Q: The target is the lipoyl-binding domain of glycine cleavage system H protein from Myxococcus xanthus.

Target sequence: SVVVGVTQHAQESLGDVVYVELPKVGSTVTEGKQFGVIESTKAVSELYSPLTGKVVKVNDGLSDNPSTVNTDPYGAGWIVEIE

Starting minibinder: SLRALAVTVKTKADRKKIIAAFKKNGQKDLDDSNLKSDDPDLKDLPYAIRRLDGNYIIMLNVSDKSDKEVRKLADAGHAALPGVTILLVREANN

The predicted pose of the binder on its target:
Amino acid sequence: SVVVGVTQHAQESLGDVVYVELPKVGSTVTEGKQFGVIESTKAVSELYSPLTGKVVKVNDGLSDNPSTVNTDPYGAGWIVEIE
Amino acid sequence: SLRALAVTVKTKADRKKIIAAFKKNGQKDLDDSNLKSDDPDLKDLPYAIRRLDGNYIIMLNVSDKSDKEVRKLADAGHAALPGVTILLVREANN
């Protein structure tokens, strides 16, 4: 399986993230198609899946603490795990 | 373990812009002249560029790159297309 997150530059460019729309665990994401959204104080960014697969885990902590995308994008700010 | 930068763009023009930016920043071997629709094994390849449902998916294998090199590539891609979100994809740890 693989873990997907945004890069440091992406979180810097977005600004303060206030909401992350996540897919449901068990659903299928399709490469090249939108699977989620990141909303910040400055912008709304569509997330397109890099891979086709089953969503096996989502970062539920982002619902209460979406700014984790800004503070730790490569660790705790992860978004989805795809199988 | 595998690490990759991934970006999806909607137009051929945007594809050309981001490919040019990556080439200028150390990815000189990128070639988008023959796009594949197959699901390549990125572990064995330095990159994959695919066209699916009208979108272009660009993945760069950065498993052997430093964090500084990865950031430079991501910065270059964003500078070329300011509205694009570049993703980091990595193998899950057990």
């Amino acid at each position: 399986s693989v873990v997907v997150g945004v890069t440091q530059h992406a979180q810097e460019s977005l600004g303060d993230v206030v909401y992350v729309e996540l897919p449901k665990v068990g659903s299928t994401v399709t490469e090249g198609k939108q699977f989620g959204v990141i909303e910040s104080t400055k912008a709304v960014s569509e997330l397109y899946s890099p891979l086709t697969g089953k969503v096996v885990k989502v970062n539920d902590g982002l619902s209460d603490n979406p700014s984790t995308v800004n503070t730790d994008p490569y660790g705790a700010g992860w978004i989805v795990e795809i199988e | 373990s595998l690490r990759a930068l991934a970006v999806t763009v909607k137009t051929k023009a945007d594809r050309k812009k981001i490919i040019a930016a990556f080439k200028k920043n150390g990815q000189k071997d990128l070639d988008d002249s023959n796009l594949k629709s197959d699901d390549p094994d990125l572990k064995d390849l330095p990159y994959a560029i695919r066209r699916l449902d009208g979108n272009y998916i660009i993945m760069l294998n950065v498993s052997d790159k430093s964090d500084k090199e990865v950031r430079k590539l991501a910065d270059a891609g964003h500078a070329a297309l300011p509205g694009v979100t570049i993703l980091l994809v990595r193998e899950a740890n057990n």

All structures and effects here come from comparing predicted interfaces, and none is measured.

What do the binder substitutions R71Q and A92G do together?

A: The predicted effect is neutral, so the start remains the incumbent. In helix 2, Q71 trades a salt bridge with target E12 for a hydrogen bond to target Y74. Loop residue G92 loses packing against target S1 and E81 but keeps its backbone hydrogen bond to S1.

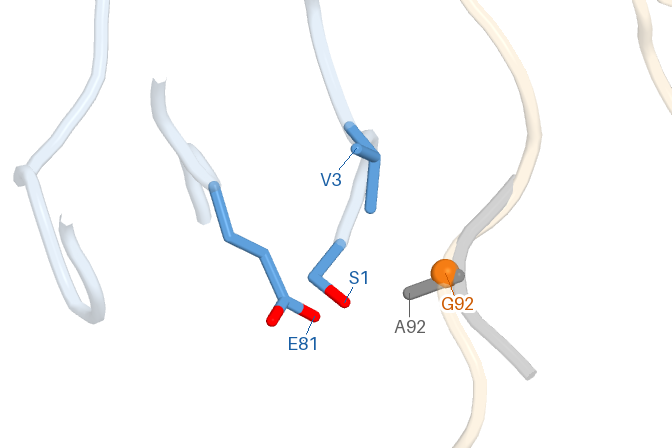
A92G near target S1, V3 and E81, with the old side chain gray, the new orange and target residues blue. Only one of the repeated predictions is pictured each time, with dashes for its possible hydrogen bonds; the description keeps to bonds found in a majority of the models.

Q: What about T8W with R50K?

A: The design is less likely to bind, by the model. In the incumbent, T8 in strand 1 rests against target G32 and Y48, while R50 in strand 2 pairs with target E31. Tryptophan may be too bulky here, but the variant cannot be placed reliably, leaving the cause uncertain.

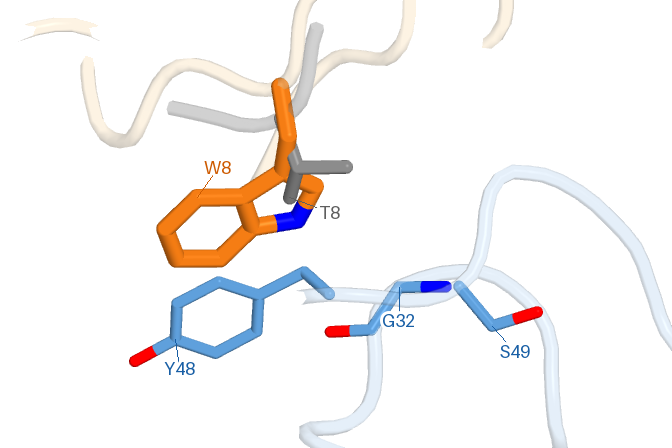
T8W beside target G32, Y48 and S49.

Q: And D53S, E69T and G77A?

A: The modelled interface holds level. Loop residue S53 replaces a salt bridge to target K33 with a hydrogen bond to target E31's backbone. Binder positions 69 and 77, in helix 2, make no lasting contact before or after.

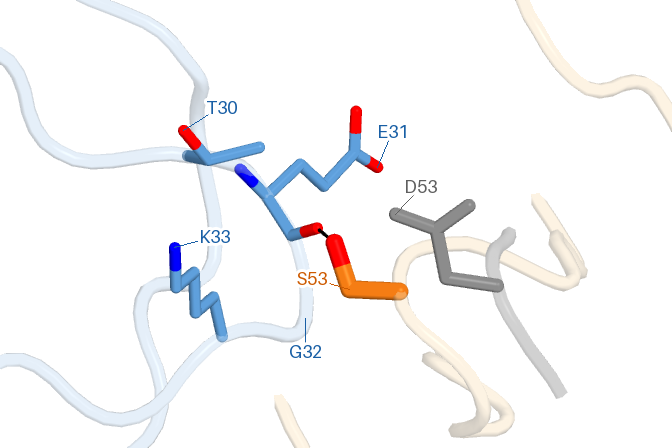
D53S beside target T30, E31, G32 and K33.

Q: How do K10A and A92K fare?

A: Predicted binding is about the same. Loop residue A10 gives up a salt bridge to target E46 and a hydrogen bond to target Y48, while K92 gains a salt bridge to target E81 but nears the like charge of target K57. These changes may cancel, or each may matter little.

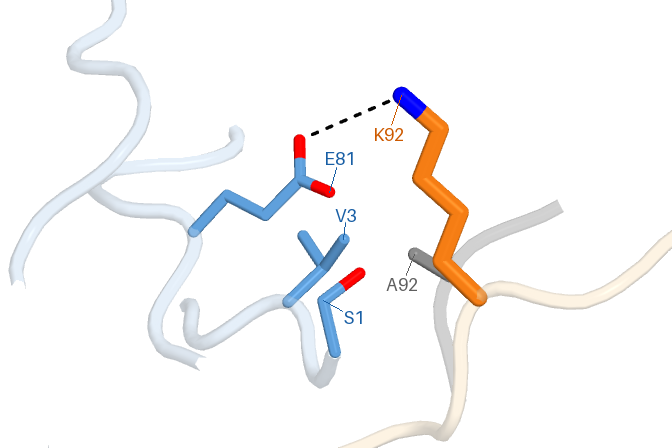
A92K near target S1, V3 and E81.

Q: What does A92I do alone?

A: It has no clear predicted effect. Isoleucine adds packing against target V3 and retains the backbone bond to target S1. Alanine, glycine and lysine share that bond, suggesting the side chain is secondary here.

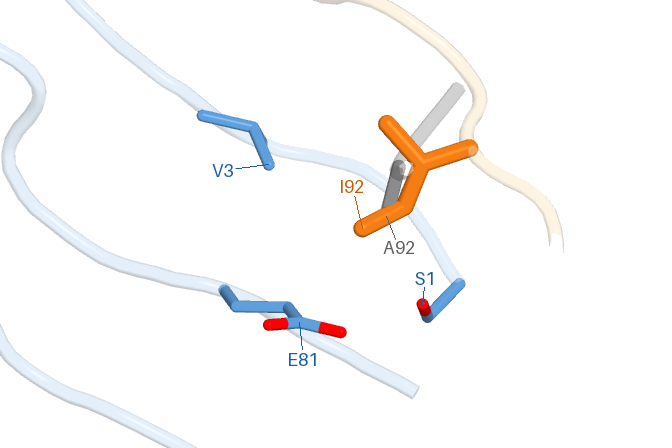
A92I near target S1, V3 and E81.

Q: What follows from H78Y, P82S and L88G?

A: The predicted effect is strongly negative, with no dependable bound arrangement. In the incumbent, H78 in helix 2 hydrogen-bonds to target H9 and S13, loop residue P82 grazes that serine, and L88 in strand 4 meets target Y74. Glycine could remove packing and loosen the strand, but its share cannot be separated.

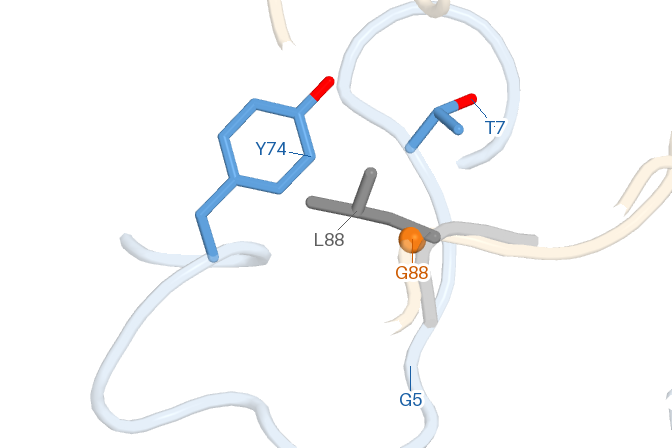
L88G beside target G5, T7 and Y74.

Q: And L88W alone?

A: The modelled interface improves greatly, making this the incumbent. Like leucine, W88 pairs its backbone with target G5 and touches target Y74, but it also spreads over target V3 through T7, P73 and W78, hydrogen-bonding to the backbones of V6 and P73. The broad indole probably fills space that leucine leaves empty. Binder R71 meanwhile shifts from target E12 to Y74.

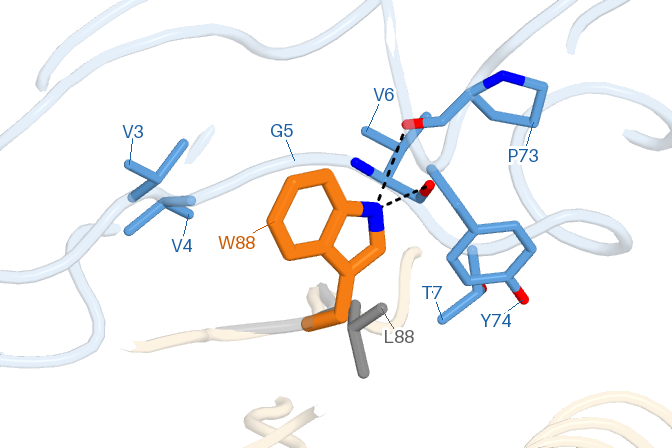
L88W among target V3 through T7, P73 and Y74.

Q: What happens with R3D, A6E and W88L?

A: Binding becomes far less likely, by the model, and the new contacts cannot be trusted. Undoing the tryptophan probably costs much. The other substitutions put acids in strand 1, where binder R3 and A6 touch the nonpolar target residues V2 and P50, which may add a penalty.

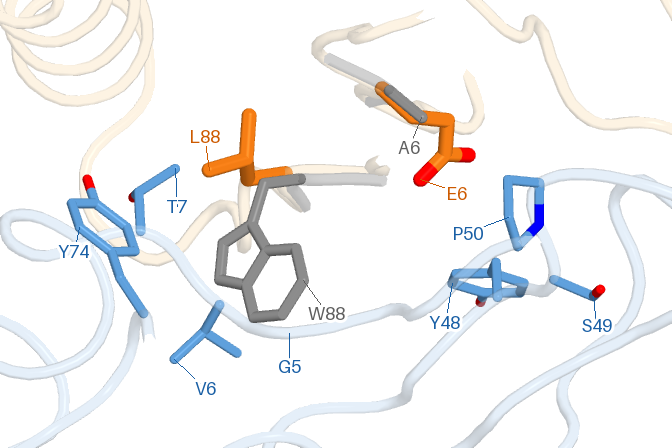
W88L and A6E with target G5 through T7, Y48 through P50, and Y74.

Q: How about R50H?

A: The predicted effect is negligible. Histidine still lies against target E31, with a hydrogen bond replacing the salt bridge, so arginine's charge appears dispensable.

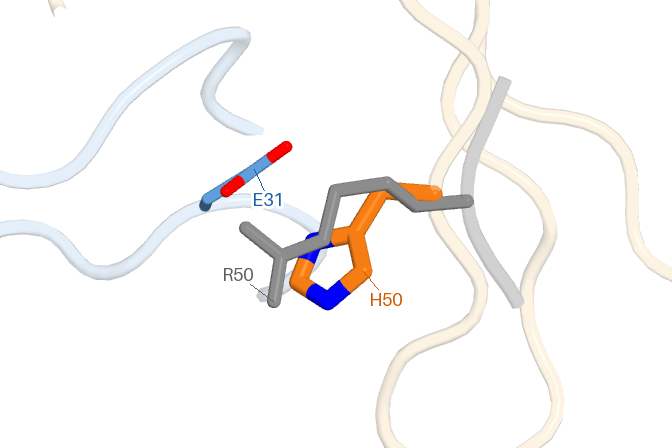
R50H beside target E31.

Q: What of the step combining D53L, R90D and E91L?

A: This variant is predicted to bind more weakly. L53 touches target K33 without the salt bridge. In strand 4, D90 keeps its backbone bond to target V3 but loses the packing, while position 91 stays peripheral. Since the step containing D53S tolerates losing that bridge, R90D is a plausible cause, though not an isolated one.

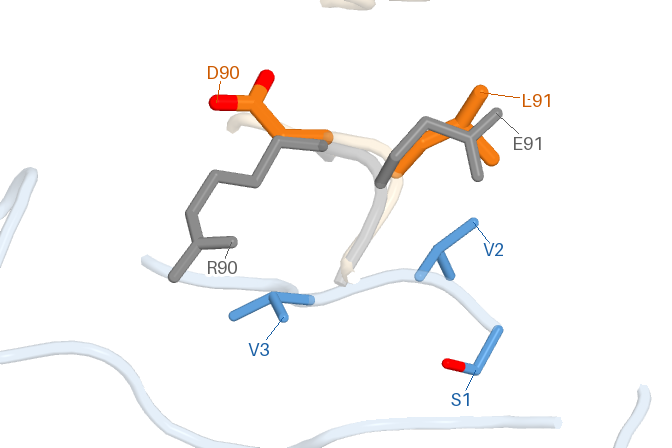
R90D and E91L near target S1, V2 and V3.

Q: And L87N?

A: The modelled interface deteriorates. In strand 4, leucine sits against target V4 and V6; asparagine keeps V4, loses V6 and hydrogen-bonds to the backbone of target G5. That bond apparently cannot compensate for putting a polar amide on a hydrophobic patch.

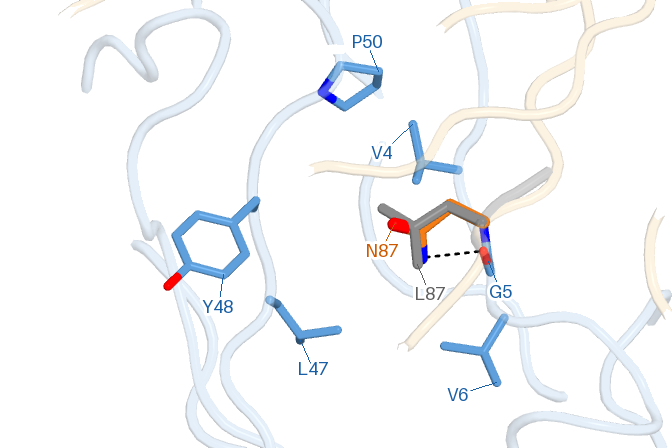
L87N among target V4, G5, V6, L47, Y48 and P50.

Q: What does R71V do?

A: Predicted binding hardly changes. The shorter valine loses arginine's contact with target Y74, as does binder L2, so both contacts seem to contribute little.

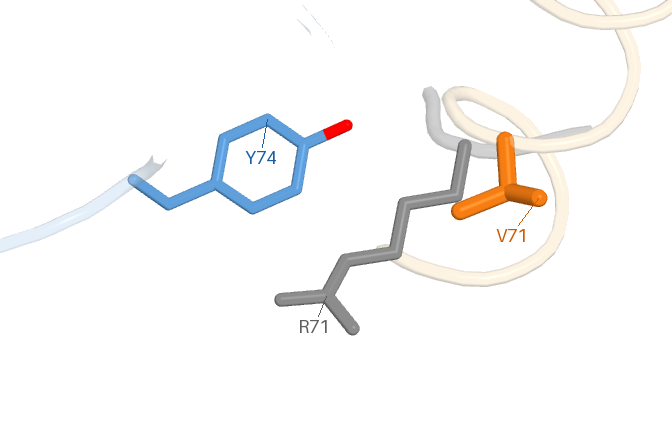
R71V near target Y74.

Q: How do I86L, W88L and A92Y compare?

A: The modelled interface deteriorates sharply. Backbone bonds to target T7, G5 and S1 survive, but L86 stops packing against T7, and L88's packing shrinks to target Y74 alone. Y92 adds contact with target V3. Given the effect of L88W alone, losing the indole is probably the main cost.

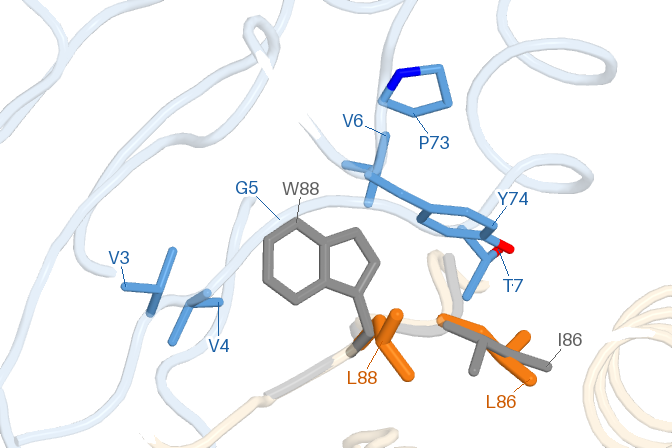
W88L and I86L among target V3 through T7, P73 and Y74.

Q: What about D39P, R50Y and I57H?

A: The design is predicted to bind more tightly, and all three join W88 in the incumbent. Loop residue P39 gains contact with target E31. Y50 gives up the salt bridge to that glutamate but hydrogen-bonds to target G32's backbone, as does H57 in strand 3, which also reaches target Y48. Rings may fit this target loop well, though no single substitution can take the credit.

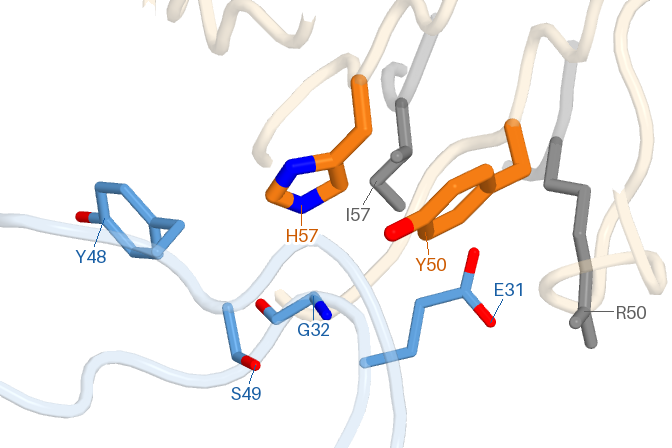
R50Y and I57H beside target E31, G32, Y48 and S49.

Q: And H57F with M59L?

A: The predicted effect is positive, and both are carried forward. F57 loses the hydrogen bond but stays against target G32 and Y48, suggesting that a nonpolar ring suffices. Along the same strand, L59 only brushes target P50, where methionine packs, and binder L87 gains contact with target F35. Either substitution could be responsible; the contacts do not settle it.

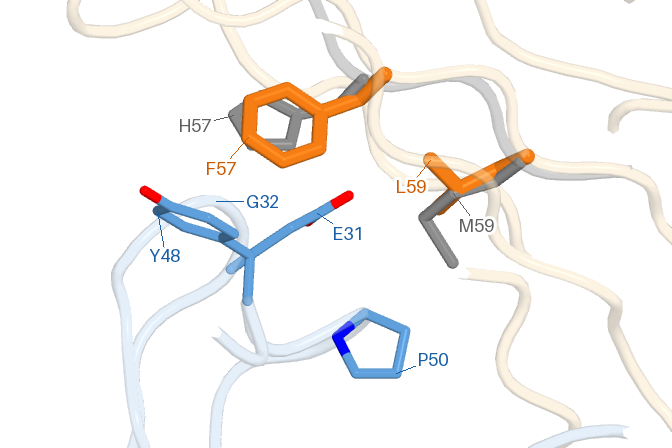
H57F and M59L near target E31, G32, Y48 and P50.

Q: What comes of P39S with R71K?

A: The model predicts weaker binding, so the incumbent stays. S39 scarcely reaches target E31, K71 loses target Y74, and binder L87 loses target F35. Because R71V is tolerated earlier, losing proline's packing or rigidity seems the likelier explanation.

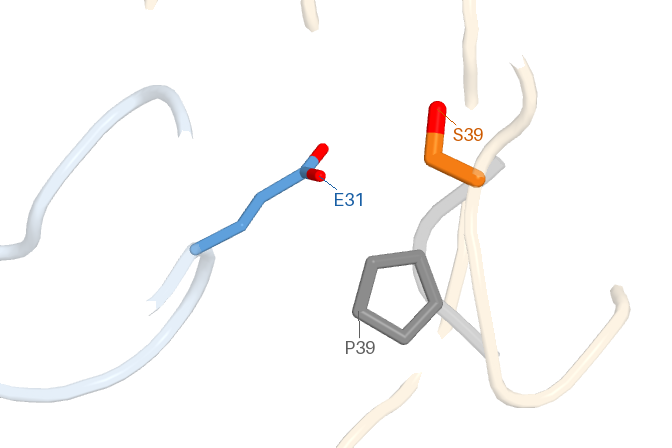
P39S beside target E31.

Q: Which design ranks best overall?

A: The one carrying D39P, R50Y, I57F, M59L and L88W. Its interface is modelled with confidence, and it is predicted to bind far more tightly than the start.

Final sequence: SLRALAVTVKTKADRKKIIAAFKKNGQKDLDDSNLKSDPPDLKDLPYAIYRLDGNYFILLNVSDKSDKEVRKLADAGHAALPGVTILWVREANN

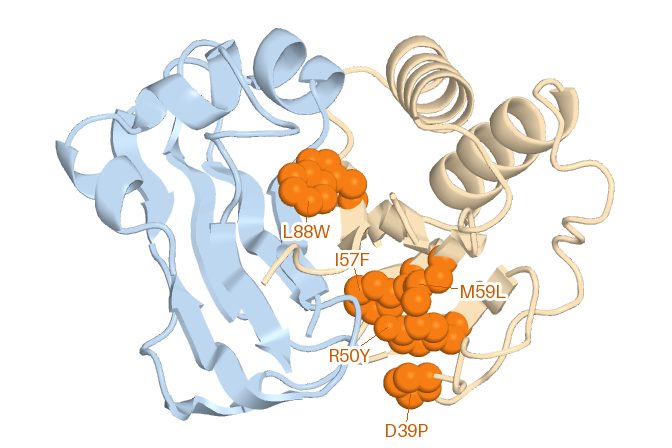
The final complex, with the target pale blue, the binder pale orange and side chains differing from the start as orange spheres.

Q: What does this target want from a binder?

A: The predictions favor a strand whose backbone, at binder positions 86, 88, 90 and 92, pairs with target T7, G5, V3 and S1. Tryptophan at 88, reaching target P73, Y74 and W78, gives the clearest gain, and 87 prefers hydrophobic leucine against target V4 and V6. Around target E31, G32 and Y48, they favor binder P39, aromatic rings at 50 and 57, and L59, although that evidence comes from grouped substitutions.

Binder positions 71 and 92 tolerate several side chains. The predictions argue against shrinking 88 or making 87 polar and, less certainly, against bulk at 8, aspartate at 90 or losing proline at 39.